The target was the SH2 domain of mouse Tensin-2.

Target sequence: WYKPHLSRDQAIALLKDKDPGAFLIRDSHSFQGAYGLALKVATPPPSAQPWKGDPSEQLVRHFLIETGPKGVKIKGCPTEPYFGSLSALVSQHSISPISLPCCLRIPS

Starting minibinder sequence: SLSLADKLENHFPWDVVENIAEKLPGFHQFMNEVAKAKSENAIRKVFNRYRKRFAKIMGEKNVKRFFKILVKAAREFRRALRSQ

Computed backbone of the complex, before any changes:
Amino acid sequence: WYKPHLSRDQAIALLKDKDPGAFLIRDSHSFQGAYGLALKVATPPPSAQPWKGDPSEQLVRHFLIETGPKGVKIKGCPTEPYFGSLSALVSQHSISPISLPCCLRIPS
Amino acid sequence: SLSLADKLENHFPWDVVENIAEKLPGFHQFMNEVAKAKSENAIRKVFNRYRKRFAKIMGEKNVKRFFKILVKAAREFRRALRSQ
């Protein structure tokens, strides 16, 4: 699931036709040392973006994963703990999605 | 830590900023130049060098809105620097 070189648009292209819970993690281009989690969802987020995306693109949500001395976490959730690794974050959100709208579907 | 990108994210989701960063050649240099600019006119000069590229990414309507938000974020960033 870790695809560091994928762009945002490439992540959308890979996930738009998959089942909800399909995901990948890539490097962030706007924040050095951070990651982007792209996640296929069943319902689009509340629109706060005046910028366009076609309907299928809106069903791929993007979450910032911050890094720091305590580890990694999804930005924007005050109850989100820090994880020691991306693998630990992914494992937790495949079982109980604390900060995500659905469980991650880990590829077989 | 304290950065212009963090202040810009107060007005745009990081995903919008990420899309710009991927599609704008010289995005990090642009952000550094805006962060160093000390007035709205200085920010406008920097922005005008990239204006065609922004128009290609977001369209002319959105370019004006983005500039206004960028100025707001830059003011917040400079205010935060003075509070250190």

All structures described here were modelled, and every effect on binding is a prediction drawn from them rather than a measurement.

## Round 1: Asn62His

The mutation Asn62His, in helix 5 of the binder, left predicted binding essentially unchanged. Asparagine had rested against the target's loop residue Trp51, and histidine did the same. Elsewhere, the binder's Glu9 gained packing with target Lys75 and its Asp15 formed a salt bridge with target Lys52, while its Pro13 and Met58 parted from target Gln49 and Trp51, respectively. These shifts may have offset one another. The starting design was retained.

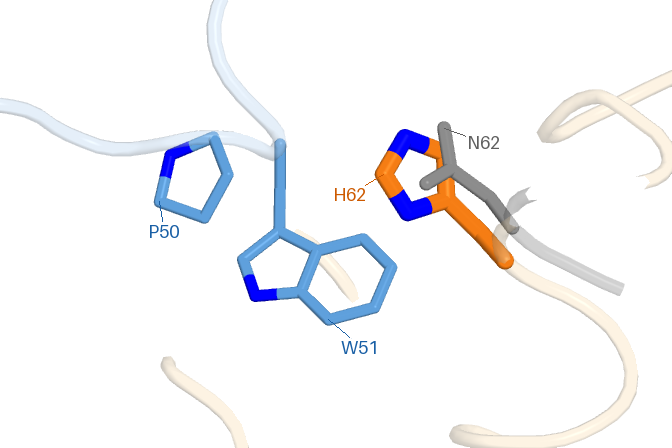
Asn62His beside target Pro50 and Trp51, with the old side chain in gray, the new one in orange and target residues in blue. The close-ups each come from a single predicted structure, whose polar contacts are dashed; the text follows the consensus of the predictions, so the two can differ.

## Round 2: Trp14Met

Trp14Met, in binder helix 2, was predicted to diminish binding. Tryptophan had covered Gly36, His62, Phe63 and Leu64 on the target's strands, whereas the methionine variant could not be placed reliably. A slender, flexible side chain probably substituted poorly for a rigid ring on this surface, and the mutation was discarded.

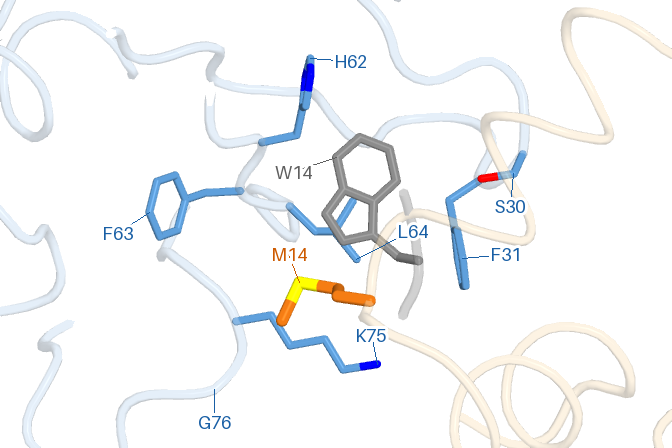
Trp14Met overlaid on the earlier design's pose, near target Phe31, His62, Phe63 and Leu64.

## Round 3: Phe27Gln

In binder helix 3, Phe27Gln produced a predicted loss. Phenylalanine had lain against target Ser30, but the variant's position on the target was too uncertain to assign new contacts. Polar glutamine may have weakened that packing or disturbed the binder's own helices. Phe27 was kept.

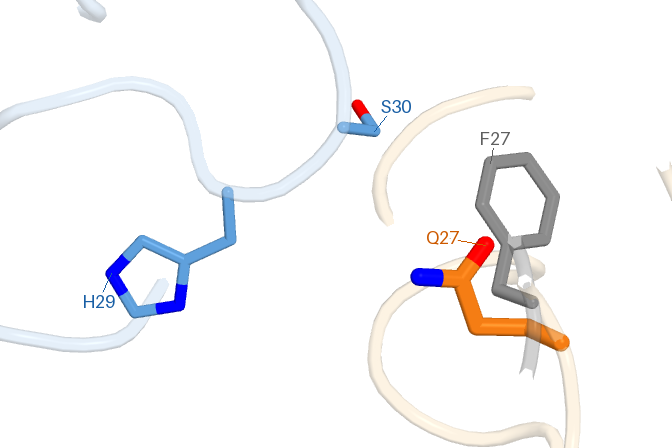
Phe27Gln with target His29 and Ser30.

## Round 4: Val17Ile and Arg65Pro

With Val17Ile in binder helix 2 and Arg65Pro in helix 5, predicted binding was improved. Isoleucine, like valine, only grazed target Ser30. Arginine had packed against target Pro50, whereas proline just brushed the neighbouring Trp51. Binder Glu9 gained packing with target Lys75, but binder Pro13 left target Gln49, and binder Glu18 and Glu22 lost hydrogen bonds to the side chain of target His29.

These contacts did not explain the gain, and neither mutation could be credited alone. Both were carried forward in what became the best design so far.

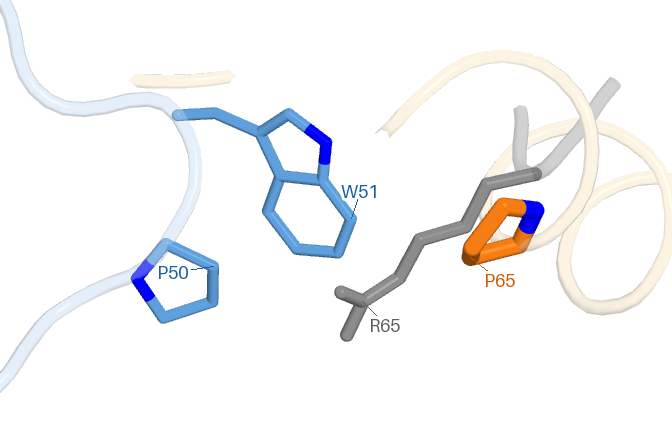
Arg65Pro next to target Pro50 and Trp51.

## Round 5: Val16Ala

Predicted binding was reduced by Val16Ala, in binder helix 2. The branched valine had sat against target Trp51, and no dependable model of the complex emerged without it. Alanine's lone methyl group was probably too small to maintain this hydrophobic contact, so valine stayed.

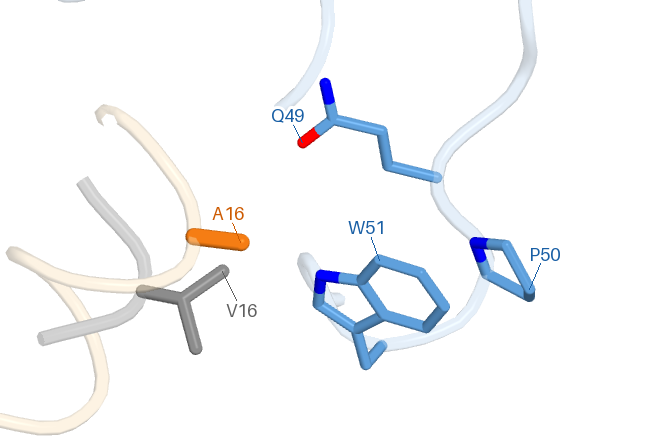
Val16Ala alongside target Gln49, Pro50 and Trp51.

## Round 6: Trp14Tyr

Trp14Tyr, in binder helix 2, gave a predicted gain. In the best design so far, tryptophan had hydrogen-bonded to target Ser28 and Ser30 while packing against Ser28, Phe31, Gly36, His62, Phe63 and Leu64. Tyrosine preserved all of that packing and the bond to Ser28, though not the bond to Ser30. A salt bridge also appeared between binder Asp6 and target Lys75.

The smaller ring, tipped with a hydroxyl group, may have fitted more comfortably between the target's strands and its serine-bearing loop. Tyr14 was adopted.

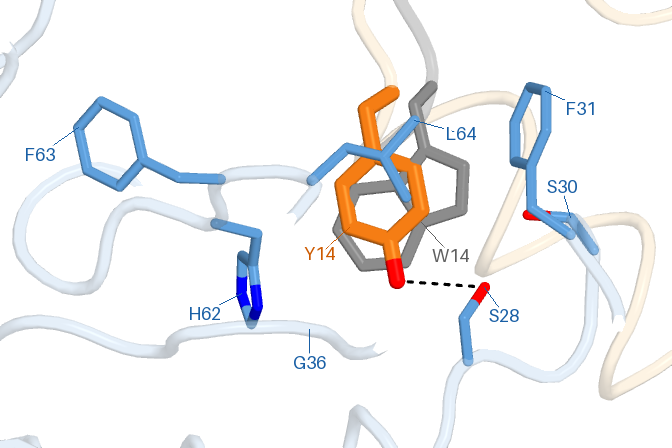
Trp14Tyr among target Ser28, Ser30, Phe31, Gly36, His62, Phe63 and Leu64.

## Round 7: Phe12Leu

Phe12Leu, in the loop preceding binder helix 2, was predicted to boost binding. Both side chains leaned on target Trp51, and no other contact changed, leaving the cause unclear. The position evidently did not require an aromatic ring, and leucine may simply have matched the indole surface better. The mutation was carried forward.

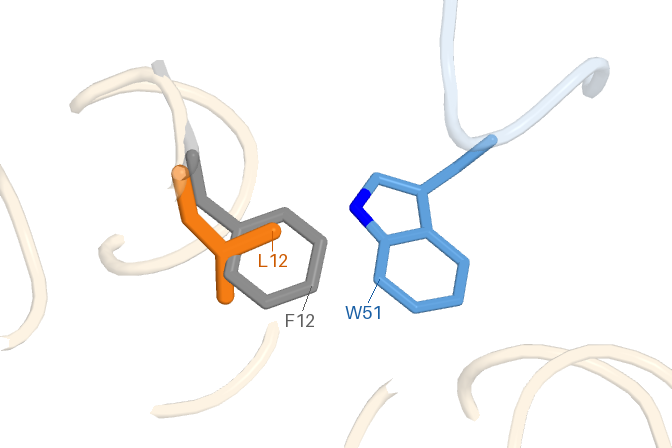
Phe12Leu beside target Trp51.

## Round 8: Pro65Arg

After the reversion Pro65Arg, in binder helix 5, predicted binding was about the same. Proline had no persistent contact with the target at this stage. Arginine reached target Pro50 and Trp51, and binder Ile69 also met that tryptophan, yet the added packing brought no evident benefit. This hinted that Val17Ile had mattered more in round 4, although the surrounding sequence had since changed. Pro65 remained.

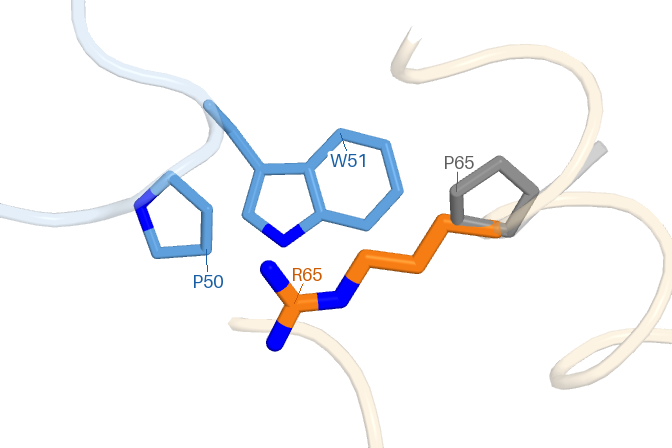
Pro65Arg near target Pro50 and Trp51.

## Round 9: Glu18Gln and Phe27Leu

Combining Glu18Gln in binder helix 2 with Phe27Leu in helix 3 caused a large predicted loss. Glu18 had formed a salt bridge with target Arg26 and hydrogen bonds to the target's Ser28 and Ser30 side chains and His29 and Ser30 backbone. Binder Phe27 had also touched Ser30.

The variant had no trustworthy placement. Removing the glutamate's charge was a plausible cause, but its effect could not be separated from that of Phe27Leu. Neither mutation was kept.

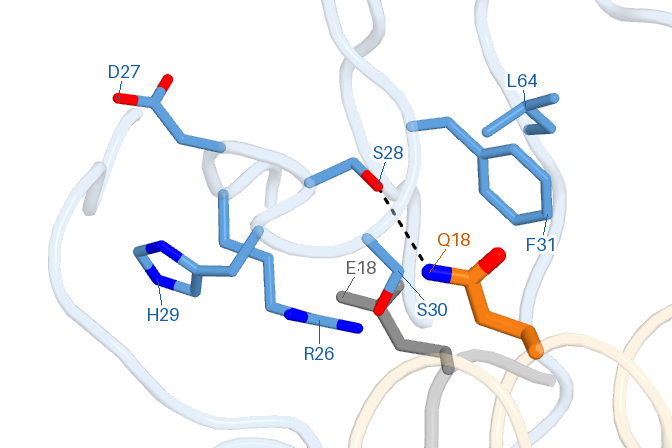
Glu18Gln with target Arg26, Ser28, His29, Ser30 and nearby residues.

## Round 10: Tyr14Trp

The reversion Tyr14Trp, in binder helix 2, sharply reduced predicted binding. Tryptophan still contacted target Phe31, Phe63 and Leu64, but lacked tyrosine's hydrogen bond to Ser28 and its packing with Ser28, Gly36 and His62. Binder Ala5 and Glu9 also came away from target Phe31. Binder Glu18 lost packing with target Arg26 while gaining a salt bridge to Arg8, and binder His28 gained a hydrogen bond to the backbone of target Ser30.

The bulkier ring appeared to shift the wider interface, consistent with the preference seen in round 6. Tyr14 was retained.

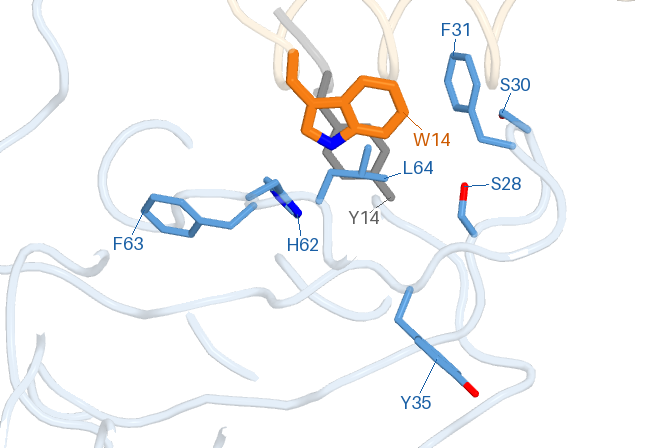
Tyr14Trp amid target residues including Ser28, Phe31, His62, Phe63 and Leu64.

## Round 11: Lys23Asn

Lys23Asn, in binder helix 2, was predicted to diminish binding greatly. Lysine had formed a salt bridge with Asp9 on a target helix, despite lying near the like charge of target Arg8. Asparagine made no lasting contact, and binder His28 lost its packing with target Ser30. The attraction to Asp9 apparently outweighed any repulsion from Arg8, and a short, neutral amide could not replace it. Lysine stayed.

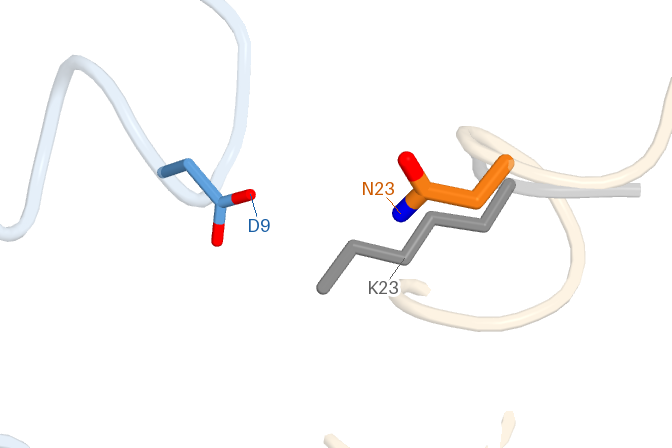
Lys23Asn and target Asp9.

## Round 12: Glu18Asn

Glu18Asn, in binder helix 2, led to a large predicted loss. Whereas glutamate had linked target Arg26 to the loop from Ser28 to Ser30, the variant could not be positioned with confidence. Asparagine is both shorter and uncharged, so it could not form the salt bridge and probably reached the loop less well. It was not adopted.

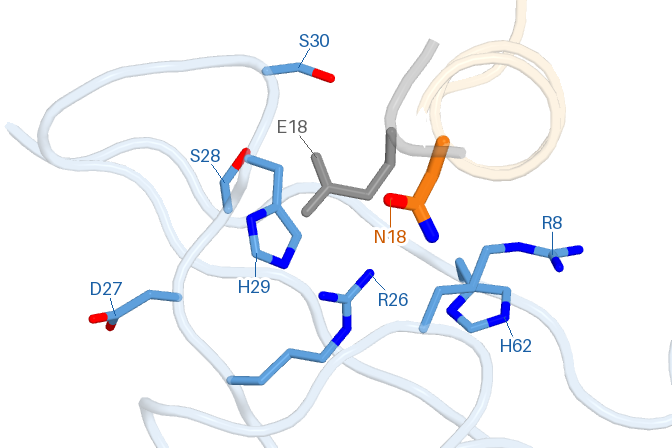
Glu18Asn with target residues including Arg8, Arg26, Ser28, His29 and Ser30.

## Round 13: Glu18Leu

With Glu18Leu at the same binder position, predicted binding was severely reduced. No reliable arrangement of the complex was obtained. Leucine approaches glutamate in size, but its side chain can neither pair with target Arg26 nor accept hydrogen bonds from the adjoining loop. Hydrophobic bulk thus seemed ill suited to this polar pocket, and Glu18 was kept.

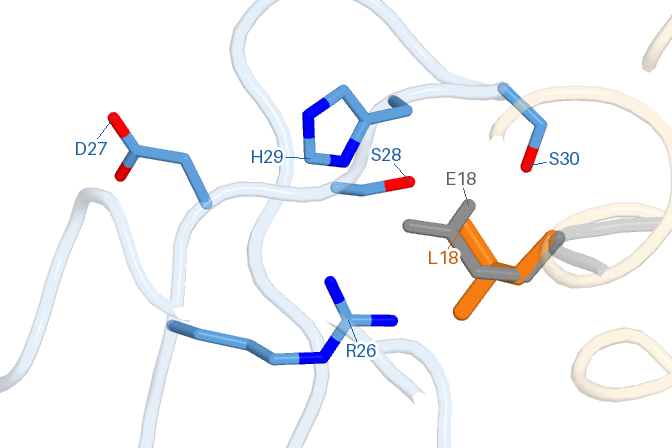
Glu18Leu superimposed on the earlier design's pose, with target Arg26 through Ser30.

## Round 14: Glu9Asn

In binder helix 1, Glu9Asn improved predicted binding. Glutamate had packed against target Phe31 and Lys75 and formed a salt bridge with the lysine. Asparagine kept the Phe31 contact and hydrogen-bonded to Lys75 instead, while binder Asp6 came close to the similarly charged target Glu66.

Because Asp6 already paired with Lys75, a second acid may have been unnecessary, although the contacts did not fully account for the gain. Asn9 became part of the best design so far.

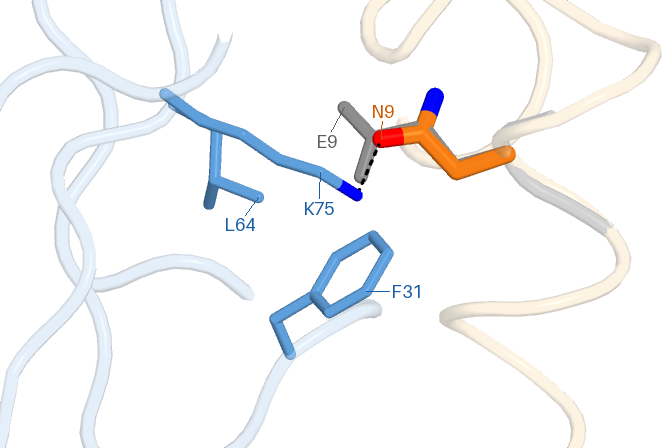
Glu9Asn beside target Phe31, Leu64 and Lys75.

## Round 15: His28Asn

His28Asn, in binder helix 3, resulted in a predicted loss. Histidine had hydrogen-bonded to the backbone of target His29 and rested against target Ser30 and Gln32. Asparagine only skimmed His29 and Gln32, suggesting that the smaller amide lacked the reach and surface of the imidazole ring. Histidine was retained.

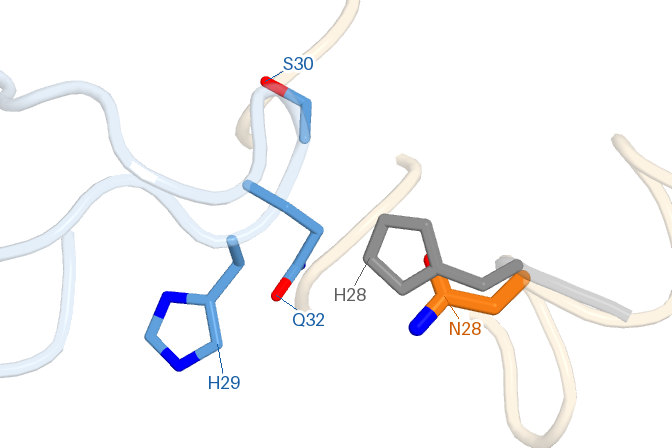
His28Asn near target His29, Ser30 and Gln32.

## Round 16: Asn62Leu

Asn62Leu, in binder helix 5, made no appreciable difference to predicted binding. Asparagine had both packed against and hydrogen-bonded to target Trp51. Leucine kept the packing and exchanged the bond for contact with target Pro50. Meanwhile, binder Pro13 left Pro50, and binder Asp15 lost its salt bridge to target Lys52. As in round 1, the position seemed tolerant of different chemistries, and Asn62 remained.

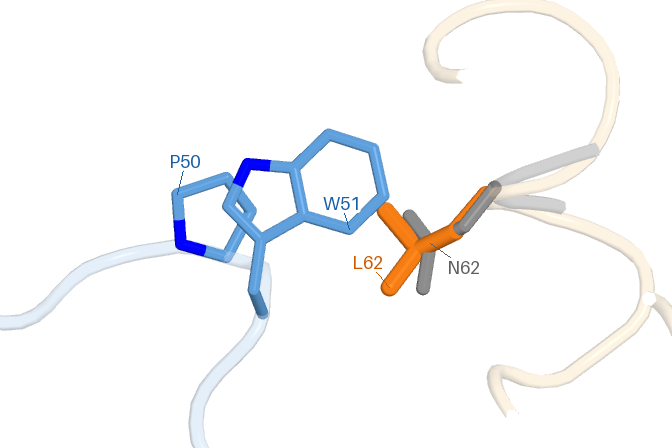
Asn62Leu alongside target Pro50 and Trp51.

## Round 17: Glu18Asp

Glu18Asp, in binder helix 2, was predicted to diminish binding. Aspartate kept the salt bridge to target Arg26 and the hydrogen bond to Ser30, and added a salt bridge to Arg8. However, it lost glutamate's packing and its hydrogen bonds to target Ser28 and the backbone of His29 and Ser30. Among other shifts, binder Asp15 gained hydrogen bonds to target Arg8 and His62, while binder Asp6 lost its salt bridge to target Lys75.

Charge alone therefore seemed insufficient, with glutamate's extra methylene probably needed to reach the loop backbone. The mutation was rejected.

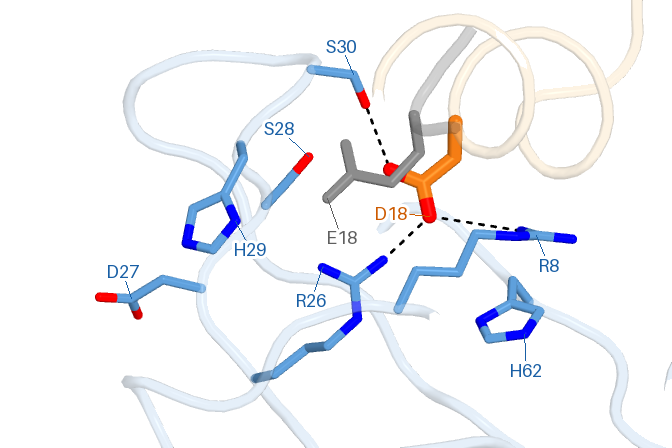
Glu18Asp among target residues including Arg8, Arg26, Ser28, His29 and Ser30.

## The final design and the target's preferences

The best design overall arose in round 14 and carried Glu9Asn, Phe12Leu, Trp14Tyr, Val17Ile and Arg65Pro. Its predicted binding was greatly improved over the start, and its interface was modelled with confidence.

Final sequence: SLSLADKLNNHLPYDVIENIAEKLPGFHQFMNEVAKAKSENAIRKVFNRYRKRFAKIMGEKNVKPFFKILVKAAREFRRALRSQ

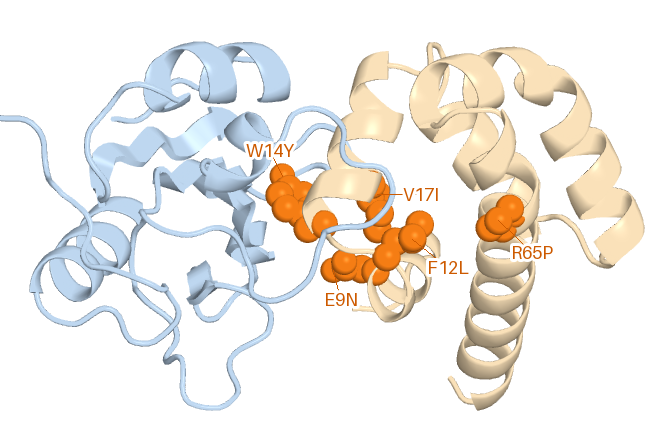
The final complex, with the target in pale blue, the binder in pale orange and side chains that differ from the start as orange spheres.

The predictions favored an interface centred on binder helix 2. Position 18 called for glutamate, apparently for both the charge to pair with target Arg26 and the length to engage the neighbouring loop. Position 14 suited an aromatic ring against the target's strands, with tyrosine preferred to tryptophan, and position 23 suited a positively charged lysine facing target Asp9.

Around this core, the models favored aliphatic side chains, binder Leu12 and Val16, against target Trp51, and the rings of binder Phe27 and His28 against the target's Ser30 loop. Neutral asparagine was preferred to glutamate at binder position 9, while positions 62 and 65 tolerated the alternatives tried. The changes predicted to be worth avoiding were shortening Glu18 or removing its charge, giving up the Lys23 salt bridge, trimming Val16, and replacing the rings at positions 14, 27 and 28 with non-aromatic side chains.